The target was an Arm DNA-binding domain-containing protein from Pseudomonas, possibly a single domain of it. Its binding site was a surface of β-strands bordered by loops and part of a helix.

Target sequence: MANITDKAMKAKPGQTHKWMSEVAIWGHGSLLARITPSGDRLFYFQYTNETGKRYALPIGTYGAGDDSATMTLSDARQRAMELASLHKTGIKNIREHLESKETARIAARNAELARLDAERATAETS

Starting antibody Fv: VH: EVQLVESGAEVKKPGASVKVSCKASGYTDEMYYFTWVRQAPGQGLEWMGWIEFKNGNTNYAQRLQGRVTMTTDTSTSTAYMELRSLRSDDTAVYYCAREPEFIYDEDEDEIIPWGQGTLVTVSS VL: DIQMTQSPSSLSASVGDRVTITCRASQSIYNELNWYQQKPGKAPKLLISAARNRQSGVPSRFSGSGSGTDFTLTISSLQPDDFATYYCQQTYYKTTTFGQGTKLEIK

Co-folded model of the target and the binder:
Amino acid sequence: MANITDKAMKAKPGQTHKWMSEVAIWGHGSLLARITPSGDRLFYFQYTNETGKRYALPIGTYGAGDDSATMTLSDARQRAMELASLHKTGIKNIREHLESKETARIAARNAELARLDAERATAETS
Amino acid sequence: EVQLVESGAEVKKPGASVKVSCKASGYTDEMYYFTWVRQAPGQGLEWMGWIEFKNGNTNYAQRLQGRVTMTTDTSTSTAYMELRSLRSDDTAVYYCAREPEFIYDEDEDEIIPWGQGTLVTVSS
Amino acid sequence: DIQMTQSPSSLSASVGDRVTITCRASQSIYNELNWYQQKPGKAPKLLISAARNRQSGVPSRFSGSGSGTDFTLTISSLQPDDFATYYCQQTYYKTTTFGQGTKLEIK
Repeated sequence: MANITDKAMKAKPGQTHKWMSEVAIWGHGSLLARITPSGDRLFYFQYTNETGKRYALPIGTYGAGDDSATMTLSDARQRAMELASLHKTGIKNIREHLESKETARIAARNAELARLDAERATAETS
Repeated sequence: EVQLVESGAEVKKPGASVKVSCKASGYTDEMYYFTWVRQAPGQGLEWMGWIEFKNGNTNYAQRLQGRVTMTTDTSTSTAYMELRSLRSDDTAVYYCAREPEFIYDEDEDEIIPWGQGTLVTVSS
Repeated sequence: DIQMTQSPSSLSASVGDRVTITCRASQSIYNELNWYQQKPGKAPKLLISAARNRQSGVPSRFSGSGSGTDFTLTISSLQPDDFATYYCQQTYYKTTTFGQGTKLEIK
């Protein structure tokens, strides 16, 4: 088991992709990090799906975390732990689960906006 | 640029074994697996199995369980496929391909290089 | 085992035609479907991954659509280079499978 460090995340890019990993919850996923040759520093959550196939779900870009575009190593660890805990509860299809929740969230928001529009239209008739 | 070069064509008798190699040249990321696919003359593509490059985990087609073994040599970036107890209906071109181990962002290119194919002929 | 059924199995078309090839999975595979093109004597070439992601260097006349069980590869205006056999492949299950293929011939 090797922990990712801020020093390692700040290393100069090489000519090849540099991968690093640390376990979040044994048997339920790992935090991965990648430094690309172009200098991008990316985080993923690695897990095994219900079919036994392994996935790496992108979760963010390394940085100071003081804007919405980046996350600190501590932020990445917290997110990986959340996803590993979800996996431990039996939800093995993490990507599909998150996509389904996002679709439901968008549908609920659209239904609420439509309800508010209908209420305004009804209030304005007469 | 990644290229996959497979070993040369082979002629075998029924009951023998064949071992095909697939060497990756150029840059190789450790987060890939090798997939083996065969194609009998005039037929479609048949998936045989895959092997995770780094950790050696395998998954074989059920039809081939017990007859196929896939291995890797990480120091030479080479994958191997051995098919035992050959029959005439194992005559085919055997392809290797290198697929990413992980699902990256859906809007990124997936470059899946394929080997040139290895003809294995099984005849008495 | 999951079955992948392509339709049609063969097709004759002219340069400039719009061509549609379908692929049906026996169970949901979400978006984990690849489309390949294969010319005689050559290895298959990946055209589209994850149902809709056209690979770099693949002409924009190729497009993929669908999710769940029903998927479509469309060639909007056939070119001479497009006459080949096309395969779909599901990658959702550990035992990945190919469709039977669709042979696209010049009319």

Antibody residues carry H: or L: for the heavy or light chain and are numbered sequentially along each; target residues have no prefix. All structures and binding changes were computed, and none was checked by experiment.

Initially, CDR-H1 lay against T16 and W19, and CDR-H3 covered the strand from R54 to A56. The light chain met the E50–T51 loop and the helix residues R95 and E96.

Trial 1 combined H:Y33E, H:E52W and L:Y92I, and the variant was predicted to bind far worse. In the parent, H:E52 formed a salt bridge with R54, L:Y92 hydrogen-bonded to E50, and H:Y33 only grazed K53. The variant could not be placed reliably, but losing the two polar contacts was a plausible cause.

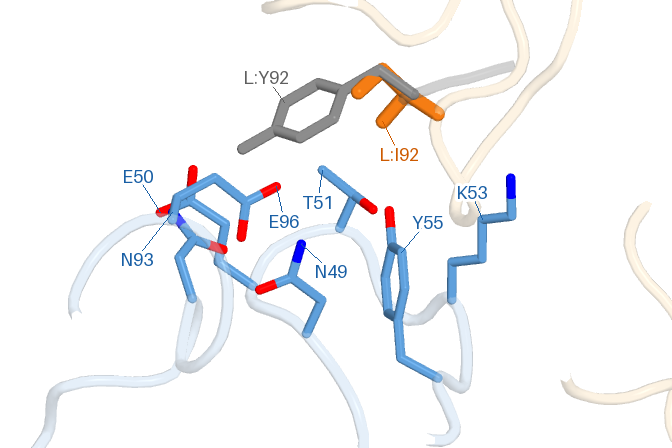
L:Y92I overlaid on the parent's pose near E50 and T51, with the old side chain gray, the new one orange and target residues blue. Throughout, dashed lines are the polar contacts of just the one model drawn; a bond that most other predictions lack is treated as absent in the text.

For H:F102V with L:Y92S in trial 2, the computed consequence was a loss of binding. H:F102 had rested on L32, Q46 and R54 through A56. No dependable structure emerged, though valine would cover less of that patch and serine would probably fall short of E50.

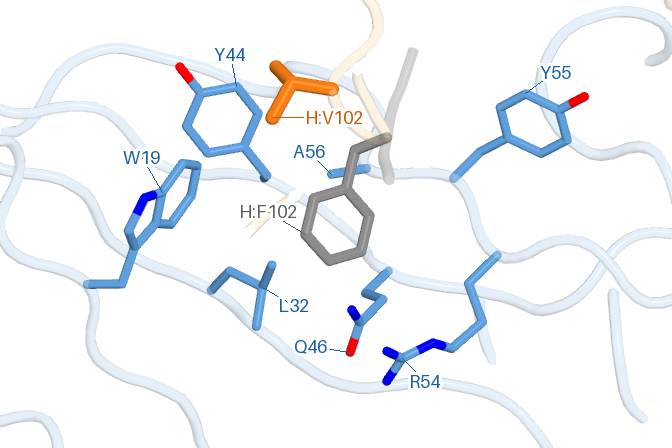
H:F102V beside L32, Q46, R54, Y55 and A56.

The H:E52D, L:E32Y and L:K94Y mutations of trial 3 hurt predicted binding. The glutamates had paired with R54 and R95 respectively, while L:K94 lay against T51 and G52. Shortening one acid and removing the other may have weakened both pairings, although the new arrangement was uncertain.

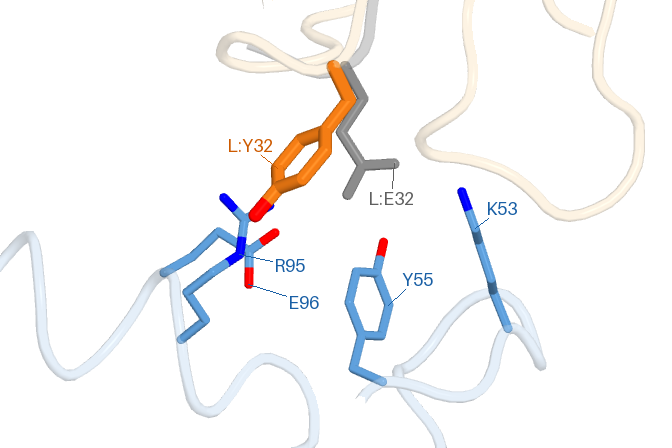
L:E32Y overlaid on the parent's pose near Y55, R95 and E96.

Trial 4's variant, H:Y27H with L:Y30D, was expected to bind worse. The tyrosines had touched T16 and E96 respectively. Without a trustworthy pose, repulsion between the new aspartate and E96 remained only a possible explanation.

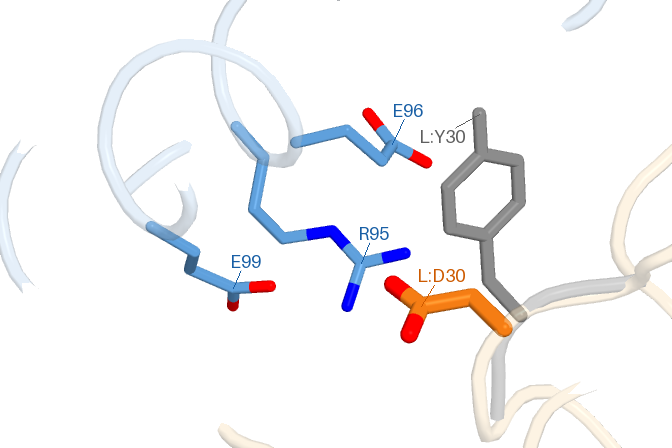
L:Y30D overlaid on the parent's pose near R95, E96 and E99.

In trial 5, H:Y27F, H:I103V and L:Y92D brought a large loss in modelled binding. The new contacts were unresolved. Valine might have covered Y55 less well than H:I103 had, and aspartate would have replaced a hydrogen-bond donor to E50 with a like charge.

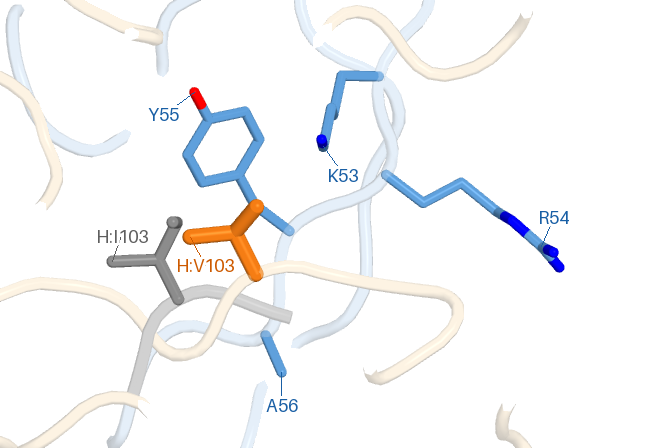
H:I103V beside K53, R54, Y55 and A56.

The H:Y27T, L:N31E and L:E32D mutations of trial 6 were roughly neutral for predicted binding, and the parent stayed. H:T27 still touched T16, suggesting that a ring was unnecessary there. L:D32 kept the Y55 hydrogen bond and R95 salt bridge while escaping the like charge of E96. Any benefit may have been offset by L:E31, which lost the asparagine's bond to R95 and sat near acidic E99.

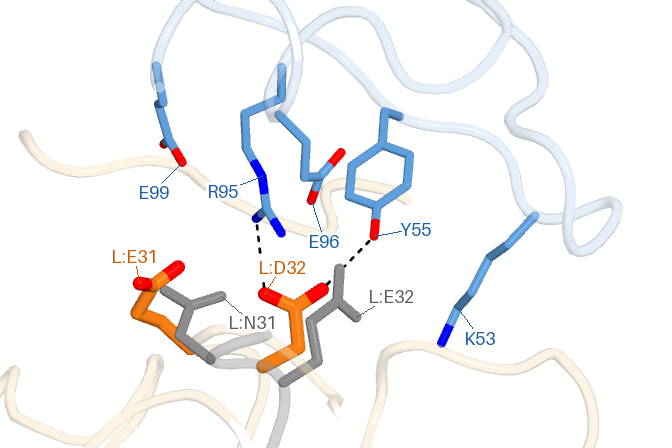
L:E32D and L:N31E with Y55, R95, E96 and E99.

With H:D29E and L:E32L, the trial 7 variant was predicted to bind worse. H:D29 had hydrogen-bonded to W19, and leucine could not reproduce the polar bonds of L:E32 to Y55 and R95. The model gave no settled pose, and either mutation could have contributed.

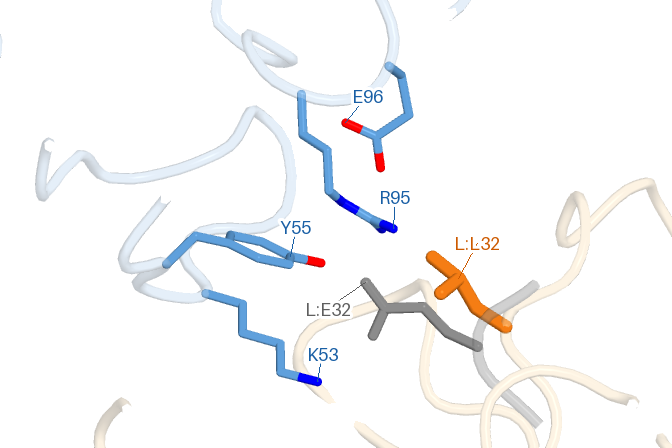
L:E32L overlaid on the parent's pose near Y55 and R95.

Trial 8 paired H:D29S with H:E101S, which made little difference to computed binding and were not kept. H:S29 let go of W19, while H:S101 replaced the R54 salt bridge with hydrogen bonds as the antibody shifted. Neither acid seemed indispensable in this parent.

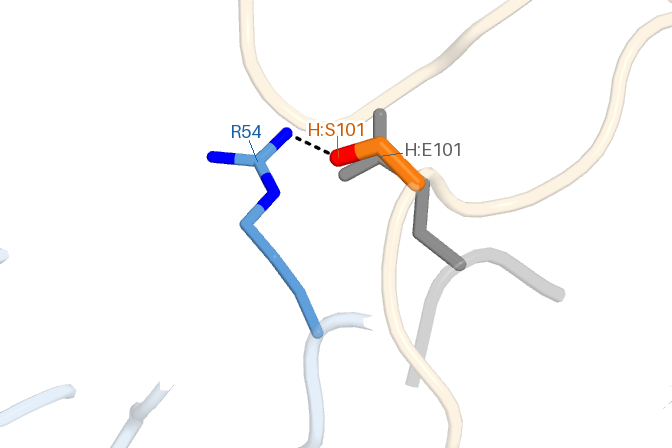
H:E101S beside R54.

The H:Y104P, H:D105E and H:E106D mutations of trial 9 helped predicted binding, and this CDR-H3 variant became the parent. H:D105 had merely brushed P58. In the shifted pose, the longer H:E105 formed a salt bridge with R95, hydrogen-bonded to Y47, lay against Y55 and paired its backbone with that of A56. H:E106 had lacked a stable partner, whereas H:D106 formed a salt bridge with R34 and a hydrogen bond to Y44.

H:P104 retained contact with W19 and may have stiffened the loop. The new network apparently outweighed losses such as the salt bridge from L:E32 to R95, though no single mutation could be credited.

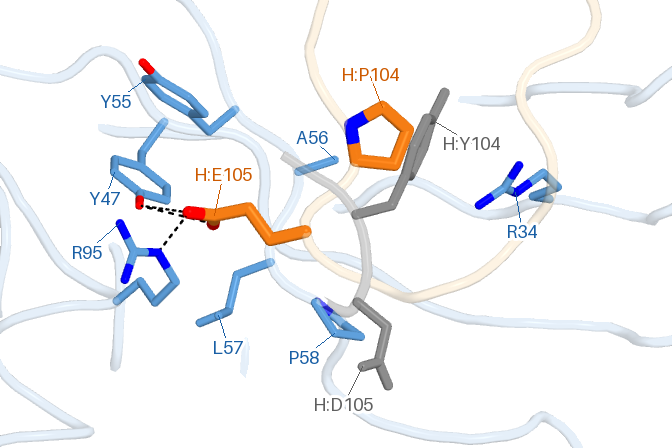
H:D105E and H:Y104P with Y47, Y55, A56, P58 and R95.

Trial 10 introduced H:I103D, H:E105L and L:Y30Q, and the variant was expected to bind far worse. Its placement was unreliable. Aspartate would have put a charge where H:I103 lay against K53 and Y55, and leucine could not keep the polar bonds to Y47 and R95. L:Y30 had had little contact to lose.

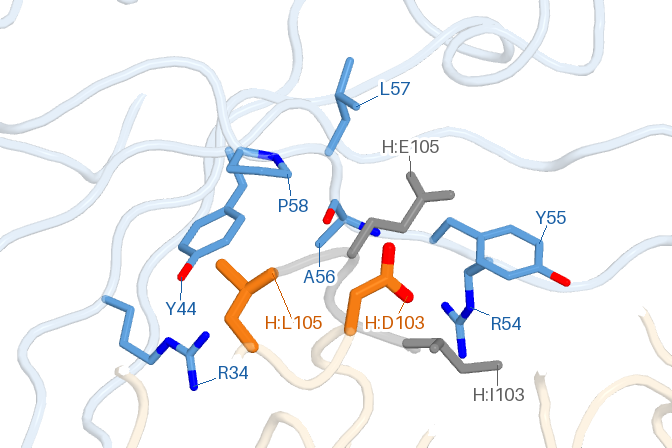
H:E105L and H:I103D overlaid on the parent's pose near R54, Y55 and A56.

For H:M31V with H:E105Y in trial 11, the predicted result was a large loss of binding. No clear pose was found. Valine might not have reached W19 and M20 as methionine had, while tyrosine offered R95 a bulky neutral ring in place of an opposite charge.

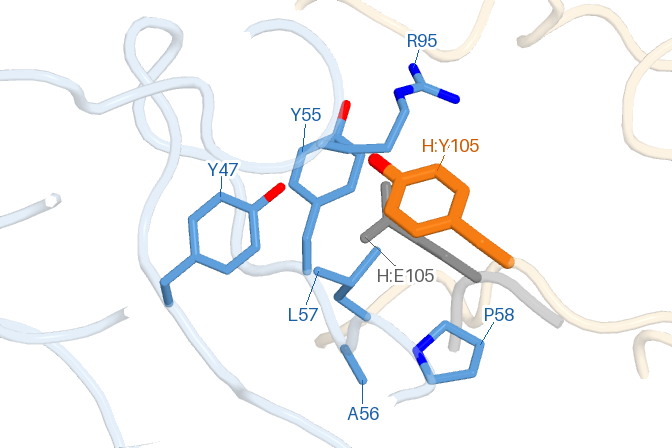
H:E105Y among Y47, Y55, A56 and R95.

The H:M31L and L:Y30R mutations of trial 12 greatly helped modelled binding, and both were carried forward. H:L31 kept W19 and M20 and also reached S21. L:R30 formed a salt bridge with E96, which the tyrosine had only skimmed. Better hydrophobic fit and charge pairing were both plausible contributors, but their shares could not be separated.

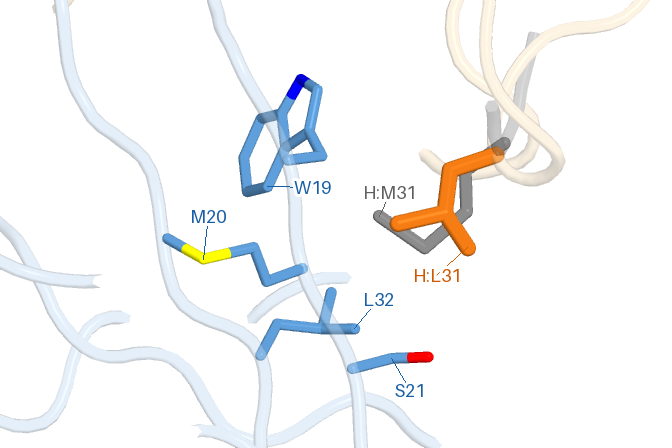
H:M31L beside W19, M20, S21 and L32.

Trial 13's variant, H:Y33N with L:N53R, was predicted to bind better and became the parent. Neither position held a lasting target contact before or after, so direct contacts did not explain the gain. Elsewhere, H:E108 gained R34 and T36, H:E110 gained H17, and H:I111 left H17 and P37, suggesting an indirect adjustment of CDR-H3.

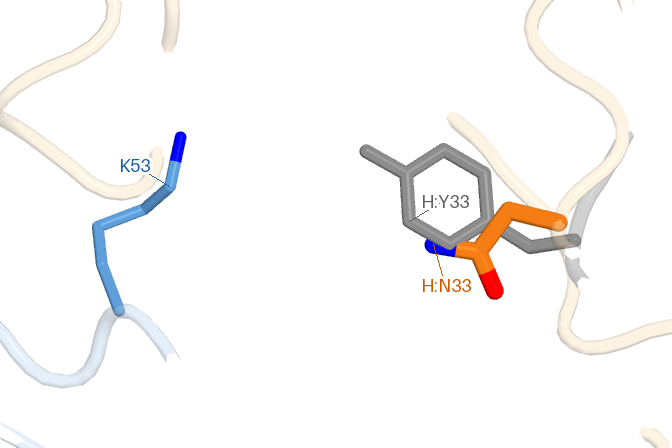
H:Y33N with K53.

In trial 14, H:D106G and L:Y92F produced a large loss in computed binding. Glycine gave up the bonds to R34 and Y44. Phenylalanine kept the T51 contacts but lacked the hydroxyl that had bonded to E50. A new salt bridge from H:E108 to R34 apparently failed to compensate.

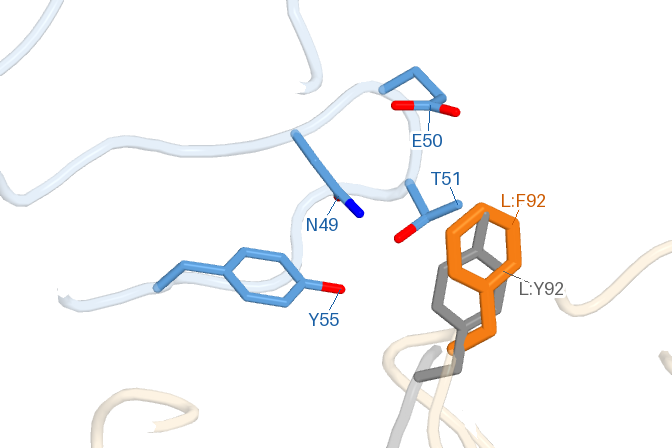
L:Y92F beside N49, E50, T51 and Y55.

The H:E30Y, H:Y32E and H:E110I mutations of trial 15 badly hurt predicted binding. H:Y30 gained packing and a hydrogen bond at W19, which the glutamate had not engaged. However, H:E32 lost W19, H:I110 lost both H17 and W19, and H:L31 slipped off M20 and S21. The new ring probably recovered too little of that surface.

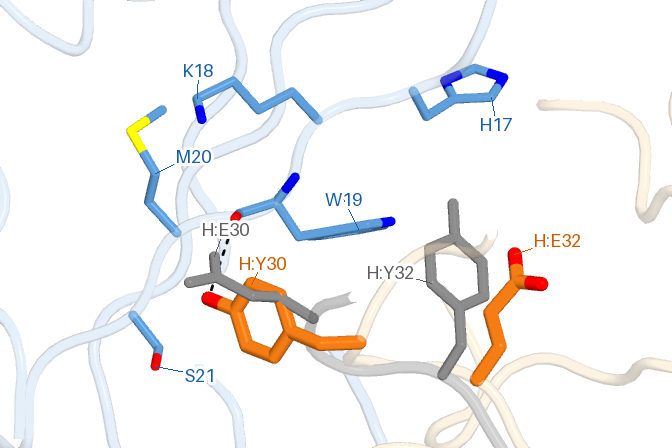
H:E30Y and H:Y32E with H17, W19, M20 and S21.

With H:E105V and L:K94S, the trial 16 variant was expected to bind far worse. H:V105 preserved the backbone pairing with A56 and still touched Y55 and R95, but lost the Y47 hydrogen bond and R95 salt bridge. This pointed to the carboxylate, consistent with the leucine and tyrosine variants, although L:S94 also lost the lysine's contact with G52.

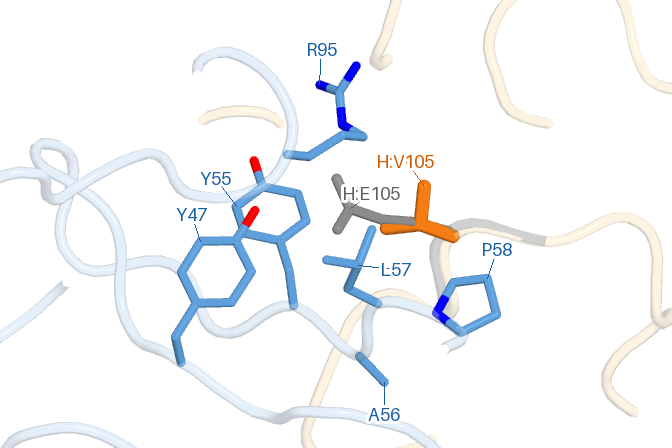
H:E105V among Y47, Y55, A56 and R95.

The best design came from trial 13 and was predicted to bind far better than the start, with a confidently modelled interface. It carried H:M31L, H:Y33N, H:Y104P, H:D105E, H:E106D, L:Y30R and L:N53R.

Final sequence: VH: EVQLVESGAEVKKPGASVKVSCKASGYTDELYNFTWVRQAPGQGLEWMGWIEFKNGNTNYAQRLQGRVTMTTDTSTSTAYMELRSLRSDDTAVYYCAREPEFIPEDDEDEIIPWGQGTLVTVSS VL: DIQMTQSPSSLSASVGDRVTITCRASQSIRNELNWYQQKPGKAPKLLISAARRRQSGVPSRFSGSGSGTDFTLTISSLQPDDFATYYCQQTYYKTTTFGQGTKLEIK

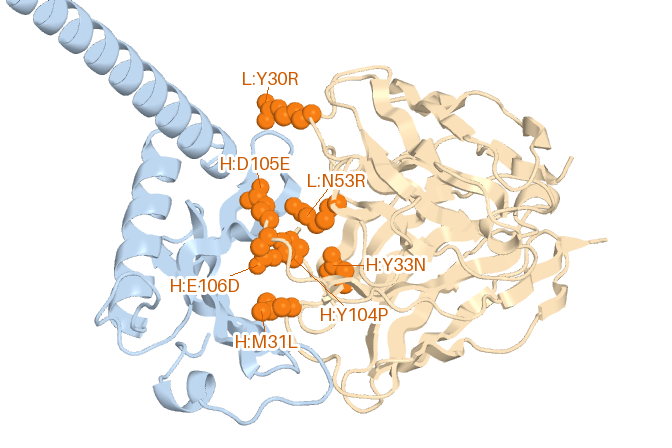
The final complex, with the target pale blue, the antibody pale orange and side chains that differ from the start as orange spheres.

Overall, the predictions favored a CDR-H3 that paired its backbone with R54 and A56, with hydrophobic H:F102 and H:I103 covering that strand. Around this core they favored acids facing arginines: H:E105 at R95 and Y47, H:D106 at R34 and Y44, and H:E52 at R54. The W19 patch suited leucine at H:31 and an aromatic ring at H:32, supported by H:P104 and H:E110. In the light chain, the preferred side chains were arginine at L:30 facing E96 and E50, an acid at L:32 bonding to Y55, and tyrosine at L:92 offering its hydroxyl to E50.

Because mutations were always tested in groups, these preferences remained inferences. The predictions argued against shrinking the hydrophobic core, placing acids at L:30 or L:92, stripping contacts from W19, and replacing the acids at H:105 or H:106 with uncharged residues.